# A nanobody against a bacterial ester cyclase

The nanobody covers an exposed helix of a bacterial ester cyclase, the loop leading into it, and an adjoining pocket lined with aromatic and aliphatic side chains. All structures and outcomes here are computed, and none has been checked by experiment.

Target sequence: MLHAFYRDYIDCLNRQDWDQLGRYVAGDVRHNGRLLGLSGYRSMLVKDFEDIPDLLFKIDRLACEPPLIAARLKFDCSPKGSFLGLAINGRRISFAENVFYEVTNGKIADVFSVIDKTAIEDQIGK

Starting nanobody: EVQLVESGGGLVQPGGSLRLSCAASGFTFSRYTMGWFRQAPGQEREFVALISSSGSLTDYSDSARGRFTISRDNAKNTVYLQMNSLKPEDTGVYFCAAFNFSMFPDEGEDDYWGQGTQVTVSS

Folding the sequences together gives this model.
């Protein structure tokens, strides 16, 4: 149930199907403690895809124990300018995200995300 | 220093129009999602409208949709709210806000808020 739900959510992100995002994300969603709401969450994704045109969310590991989803996501992409305060400027980088989701009333309501920034720093030769 | 300065508020009759402006300084405006929020006396601050950093996405509360239009001019570091068909329930203080939202969190990212501009819709 949550495995299929999460894969459908990731597919929605990768299709950039922002009109359908509300099927998966709650109207009062929080991201790392910040209240974004669905509108803020959608605007965040639009910005990320504009900053990183080749962005693709790839599931590396997935574990579900309701109401929790835990995922490790992998990225291999080329941010156009600055990313995480680092001057990437079109350089291709690979990194991981570890993320927990809490599902409430069938939708993602809380997201707790950590990015492996050190891996990026090592690739660009800080 | 970060500043968000709202203007364009005032007293207007029901059915009238107002255009709010928010001039931004002290940060890279083109990197921020901009929003308008409002607060009536005795109520919590509520979302009105939001526009993505490039302007490619806009979104509205149910009460604003169809009547209000958010826009931005990144060359002028300014966000606007065109409010048409105003109703007494639109009365409140309207706040401009800036959010550096990202799916990829970074340290030290802050939200910024303006001081607000009063909108009064009364006959």
């Amino acid at each position: 149930m949550l495995h299929a739900f999460y894969r459908d959510y990731i597919d929605c992100l990768n299709r950039q199907d922002w009109d359908q995002l509300g099927r998966y994300v709650a109207g009062d969603v929080r991201h790392n403690g910040r209240l974004l709401g669905l509108s803020g969450y959608r605007s965040m994704l639009v910005k990320d895809f504009e900053d990183i045109p080749d962005l693709l969310f790839k599931i590396d590991r997935l574990a579900c124990e309701p109401p929790l989803i835990a995922a490790r996501l992998k990225f291999d992409c080329s941010p156009k300018g600055s990313f995480l305060g680092l001057a990437i400027n079109g350089r291709r980088i690979s990194f991981a995200e570890n993320v927990f989701y809490e599902v409430t009333n069938g939708k993602i309501a809380d997201v707790f995300s950590v990015i492996d920034k050190t891996a990026i720093e090592d690739q660009i030769g800080k | 220093e970060v500043q968000l300065v709202e203007s364009g508020g005032g007293l207007v009759q029901p059915g009238g129009s107002l255009r709010l402006s928010c001039a931004a300084s002290g940060f890279t405006f083109s990197r921020y999602t901009m929003g308008w929020f409002r607060q009536a006396p005795g109520q919590e601050r509520e979302f009105v409208a939001l526009i993505s950093s490039s302007g490619s996405l806009t979104d509205y509360s149910d009460s604003a949709r169809g009547r209000f239009t958010i826009s931005r001019d990144n060359a002028k570091n300014t966000v606007y709210l065109q409010m048409n068909s105003l109703k007494p329930e639109d009365t409140g203080v309207y706040f401009c806000a800036a959010f550096n939202f990202s799916m990829f969190p970074d340290e030290g990212e802050d939200d910024y808020w303006g001081q607000g501009t009063q909108v009064t819709v009364s006959s």

Residues are numbered sequentially along each chain, without an antibody numbering scheme. The nanobody's CDR2 loop follows the target helix from S39 to E50, while CDR3 crosses target M44 and places its own F104 in the pocket. Each variant is compared with the reference, the best design so far, initially the starting nanobody.

## L50Q/N100D

Binder L50, in CDR2, rests against target S39, and N100, in CDR3, grazes target R34 and K47. The double mutation severely compromises predicted affinity. No reliable bound arrangement emerges, so contacts cannot explain the loss or assign it to either change.

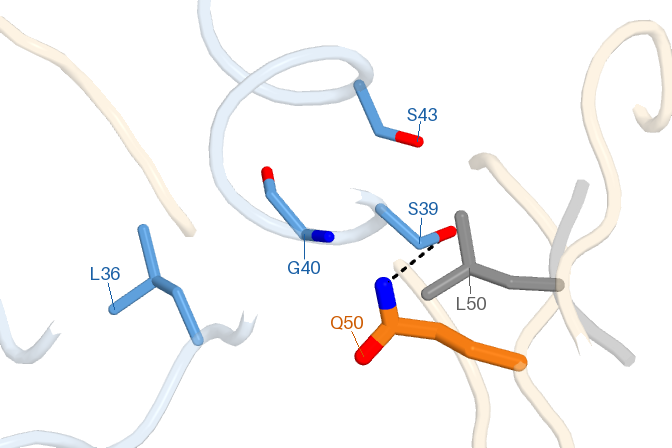
L50Q, with the old side chain in gray, the new one in orange, and target L36, S39, G40 and S43 in blue. In every panel, a dashed line is a polar contact in that particular model; some don't hold up in repeat predictions, and the text doesn't count them.

## L50S/D59S

Both CDR2 residues lie against target S39, and D59 also hydrogen-bonds to it and forms a salt bridge with target R42. Checked in silico, the pair looks like a major downgrade. The nanobody's placement becomes uncertain, perhaps because two short serines give up packing and charge pairing together.

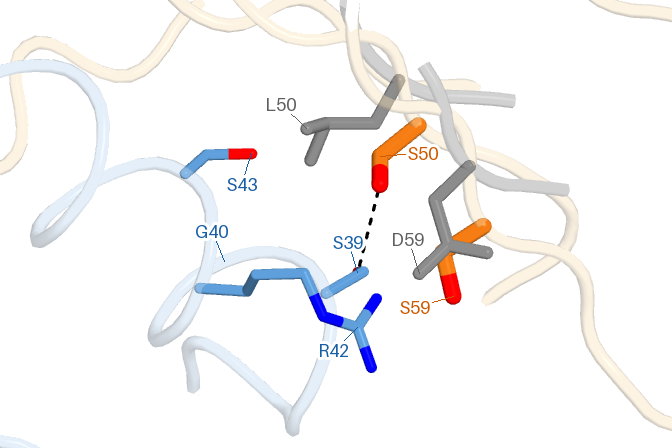
L50S and D59S beside target S39, G40, R42 and S43.

## S52T/F101W

In CDR2, S52 only brushes target S43 and V46; in CDR3, F101 lies across target R34, L36, G40 and M44. Placed in the reference, S52T/F101W seems favorable to predicted binding, and both mutations are carried forward.

T52 settles against target S43, which loses its hydrogen bond to binder T33. W101 keeps the phenylalanine's partners except R34. An added methyl and a broader ring may fit the helix more closely, although this variant cannot separate their effects.

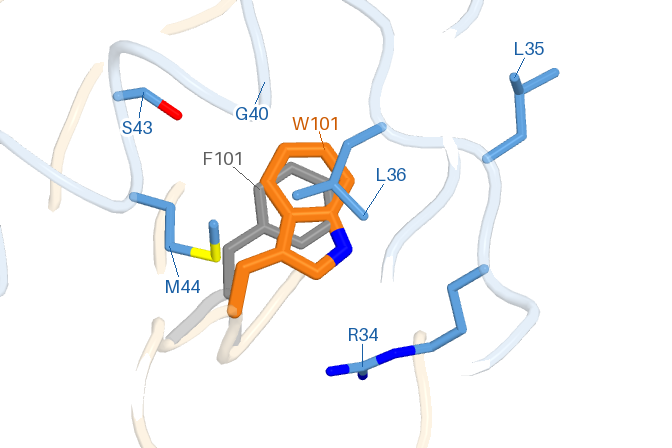
F101W among target R34, L36, G40 and M44.

## T33R/L50F

T33, in CDR1, makes glancing contact with target S43 and K47, while L50 now meets target S39 and S43. These mutations sharply reduce modelled affinity and leave no dependable binding geometry. Repulsion between arginine and target K47, or crowding by either larger side chain, could be responsible.

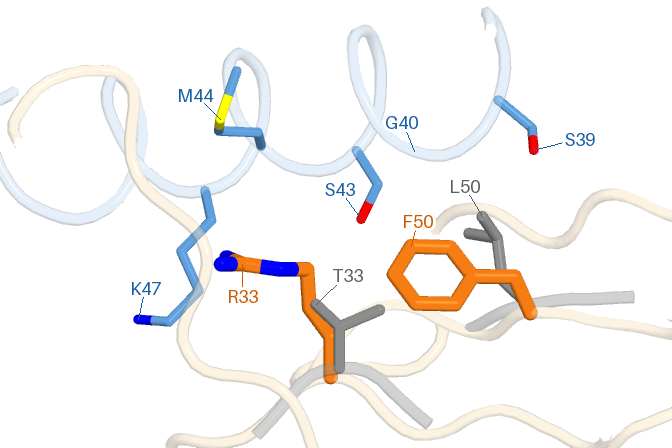
T33R and L50F near target S39, S43 and K47.

## T33I

Here binder T33, just within reach of target S43 and K47, changes alone. In the calculation, T33I looks like an upgrade, and it joins the reference.

Isoleucine sits against both target residues. Binder T52 and S53 gain contact with target V46 and K47, respectively, while binder L50 and L57 release target S43. A branched hydrocarbon plausibly suits this site because lysine offers a nonpolar stalk beneath its charged tip.

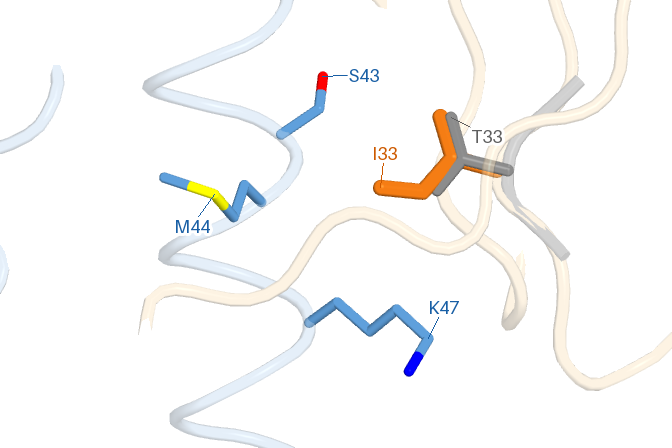
T33I facing target S43, M44 and K47.

## W101F

Binder W101, which covers target L36, G40 and M44, returns to phenylalanine. The reversion appears strongly unfavorable to computed binding, so tryptophan stays.

Phenylalanine reaches the same residues and target R34 as well, so the list of partners does not explain the loss. The larger indole may cover the space over side-chain-free G40 more fully. This variant isolates the value of W101, leaving that of T52 open.

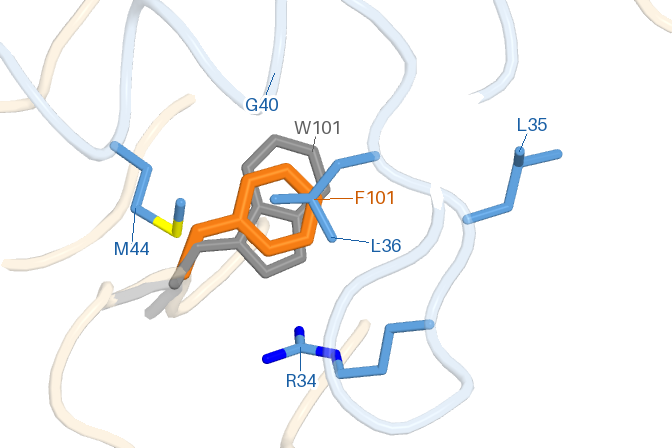
W101F beside target R34, L36, G40 and M44.

## M103V

M103, in CDR3, nestles among target Y41, M44, L45 and D48, and its backbone hydrogen-bonds to D48. The M103V mutation spares predicted affinity, and the reference keeps methionine.

Valine trades target Y41 for F57 and retains the backbone bond, while binder F104 loses contact with target D48. A smaller hydrophobic side chain apparently suffices.

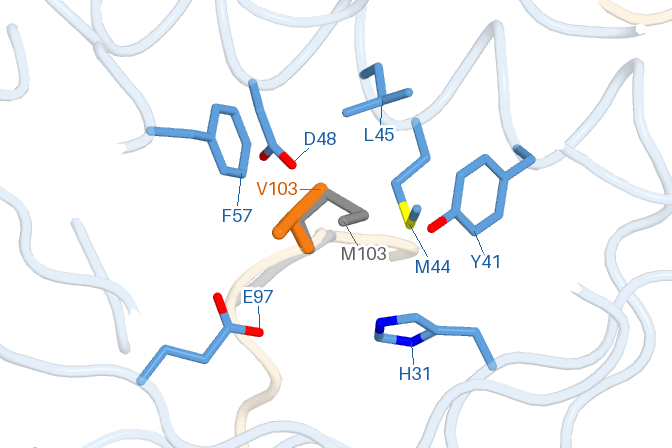
M103V among target Y41, M44, L45, D48 and F57.

## E109Q

E109, in CDR3, has only marginal contact with target R34. Modelled, E109Q looks like an even trade and is not retained. Glutamine hydrogen-bonds to R34, which may offset the loss of a weak charge attraction.

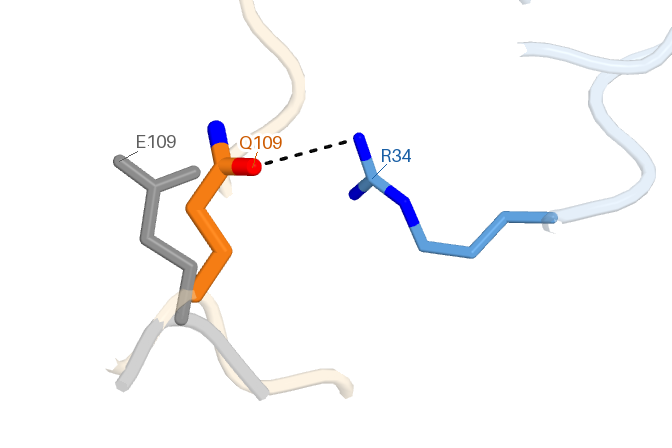
E109Q beside target R34.

## D111Y

D111, in CDR3, forms a salt bridge with target R34 in the starting model but only skims it in the reference. D111Y seems highly unfavorable to predicted binding and is set aside.

Tyrosine lies against R34 and hydrogen-bonds to it, yet binder S53 and M103 lose their packing with target K47 and D48, respectively. The new contacts may not repay the lost negative charge or the disturbance elsewhere.

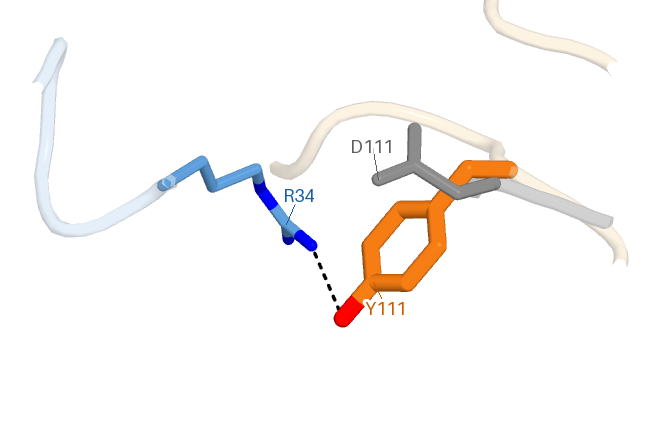
D111Y beside target R34.

## S56N/D111F

S56, in CDR2, hydrogen-bonds to target E50, and D111 sits at the fringe of target R34. Together the mutations greatly weaken expected affinity, and neither is kept.

N56 preserves the hydrogen bond and adds packing with E50, but F111 finds no stable partner. Among other shifts, the contacts lost with D111Y disappear again, and binder W101 leaves target G40. The resemblance suggests that replacing D111 is costly, though S56N may contribute.

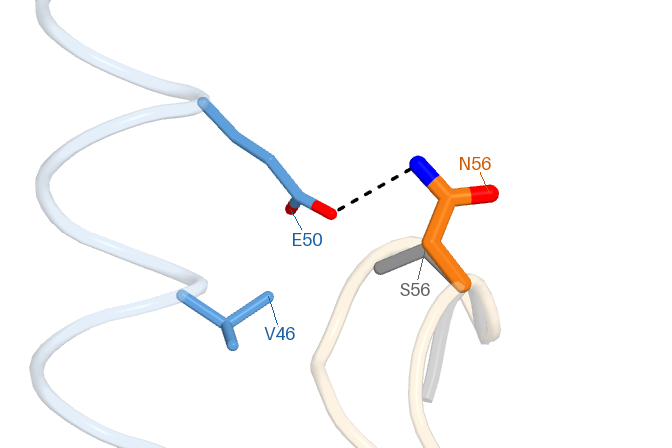
S56N near target V46 and E50.

## L57M/D106W

L57, in CDR2, leans on target R42 and V46; D106, in CDR3, contacts target L84 and pairs with target K117. In silico the variant looks like a wash, and the reference stands.

M57 adds target S43, and W106 covers target L84 and G85 without the salt bridge. Binder E107 now pairs with K117, and binder E109 with target R34. These substitute charge pairs may help balance the lost bridge and some reduced packing by binder M103 and F104.

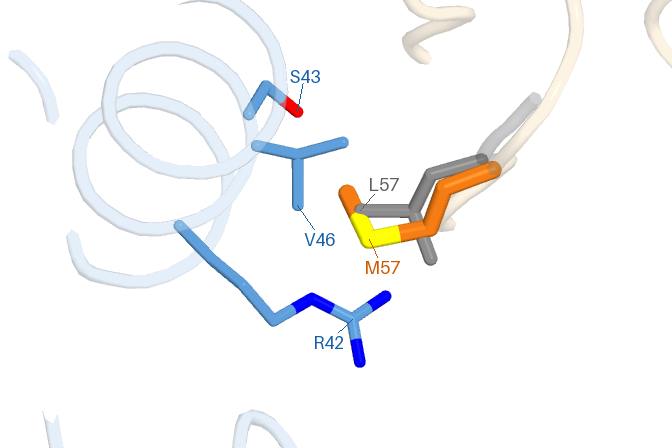
L57M against target R42, S43 and V46.

## W101L/P105Q

Within CDR3, W101 spans target L36, G40 and M44, and P105 meets target H31, S113 and I115. This pair appears very unfavorable to modelled binding and is dropped.

L101 gains target R34 but misses G40, while Q105 exchanges the proline's packing for a backbone hydrogen bond with target N32. Binder S53, M103 and D106 also lose contacts. Reduced coverage at position 101, a looser loop, or both could account for the decline.

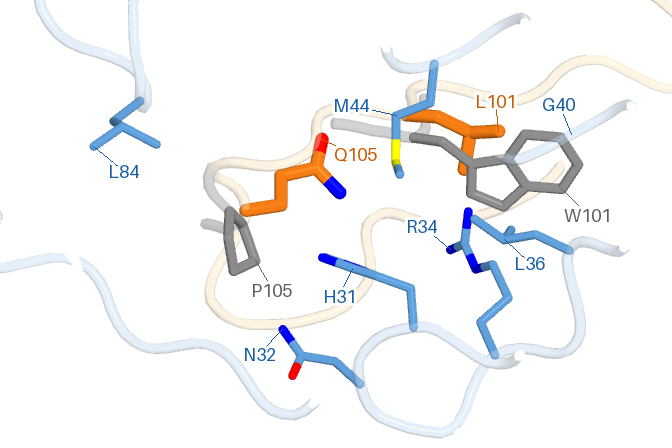
W101L and P105Q with target H31, N32, R34, L36, G40 and M44.

## S56Y/D59I

Binder S56 hydrogen-bonds to target E50, and binder D59 holds target S39 and R42 through a hydrogen bond and a salt bridge. The mutations badly compromise computed affinity, leaving the reference unchanged.

Y56 merely grazes target V46 and E50. I59 still touches S39 and R42 but cannot make the aspartate's polar bonds. Losing such bonds at both ends of the helix is the likely cost.

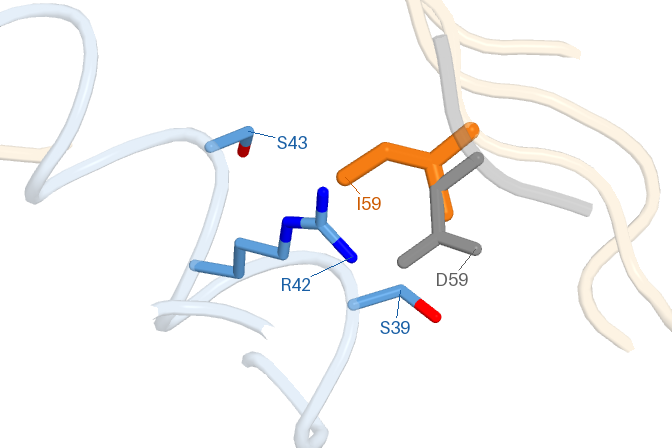
D59I beside target S39, R42 and S43.

## S53P

S53, in CDR2, rests against target K47. Checked by computation, S53P looks like an improvement and enters the reference.

Proline keeps that contact, and binder W101 gains a backbone hydrogen bond with K47. The ring may steady CDR2 in a suitable shape while offering nonpolar surface to the lysine.

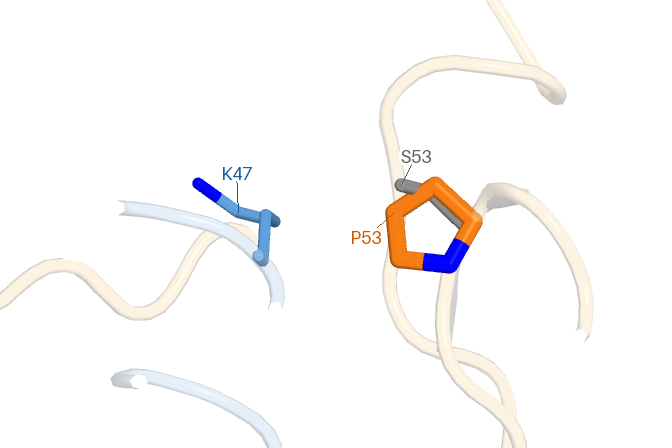
S53P beside target K47.

## L57F/W101M

Binder L57 contacts target R42 and V46, while binder W101 covers target L36, G40 and M44 and bonds to K47. In the reference, L57F/W101M seems strongly unfavorable to predicted binding and is not adopted.

F57 adds target S43. M101 reaches target R34 but loses G40 and the K47 bond. Removal of the indole is the likelier cause, given W101F, but an effect of F57 cannot be excluded.

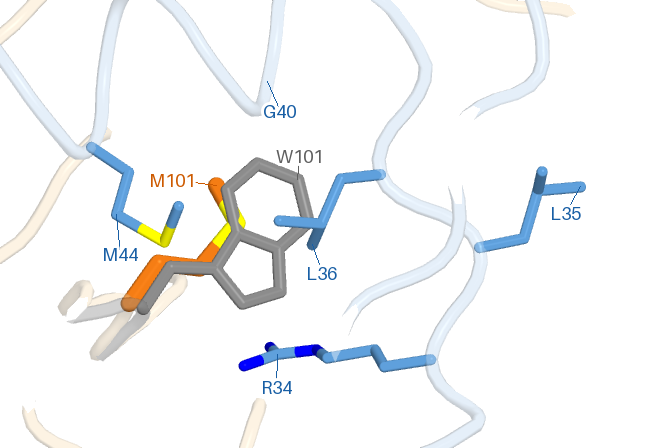
W101M among target R34, L36, G40 and M44.

## T33I/S52T/S53P/F101W

The best design overall combines these mutations and is predicted to bind far better than the starting nanobody.

Final sequence: EVQLVESGGGLVQPGGSLRLSCAASGFTFSRYIMGWFRQAPGQEREFVALITPSGSLTDYSDSARGRFTISRDNAKNTVYLQMNSLKPEDTGVYFCAAFNWSMFPDEGEDDYWGQGTQVTVSS

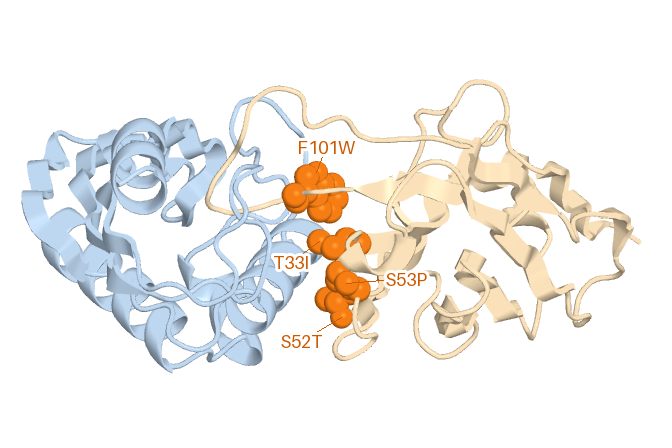
The final complex, with the target in pale blue, the binder in pale orange, and the T33I, S52T, S53P and F101W side chains as orange spheres.

## What the target asks of a binder

The predictions favor tryptophan at binder position 101, over target L36, G40 and M44; every variant that removes it fares much worse. They also favor compact nonpolar side chains, I33 and P53, around target K47. Binder T52 fits nearby but is never assessed alone. Binder F104, never varied, occupies the hydrophobic pocket, and position 103 accepts methionine or valine.

Around this core, the preferred models keep polar partners: binder D59 for target S39 and R42, binder S54 and S56 for target E50, and binder D111 for target R34. The charges at binder 106 and 109 appear more dispensable.

The predictions argue against aromatic replacements for D111. They also counsel caution at binder L50, D59 and P105, although those losses all come from double mutations. Overall, they favor a closer nonpolar fit along the helix, with the flanking polar bonds preserved.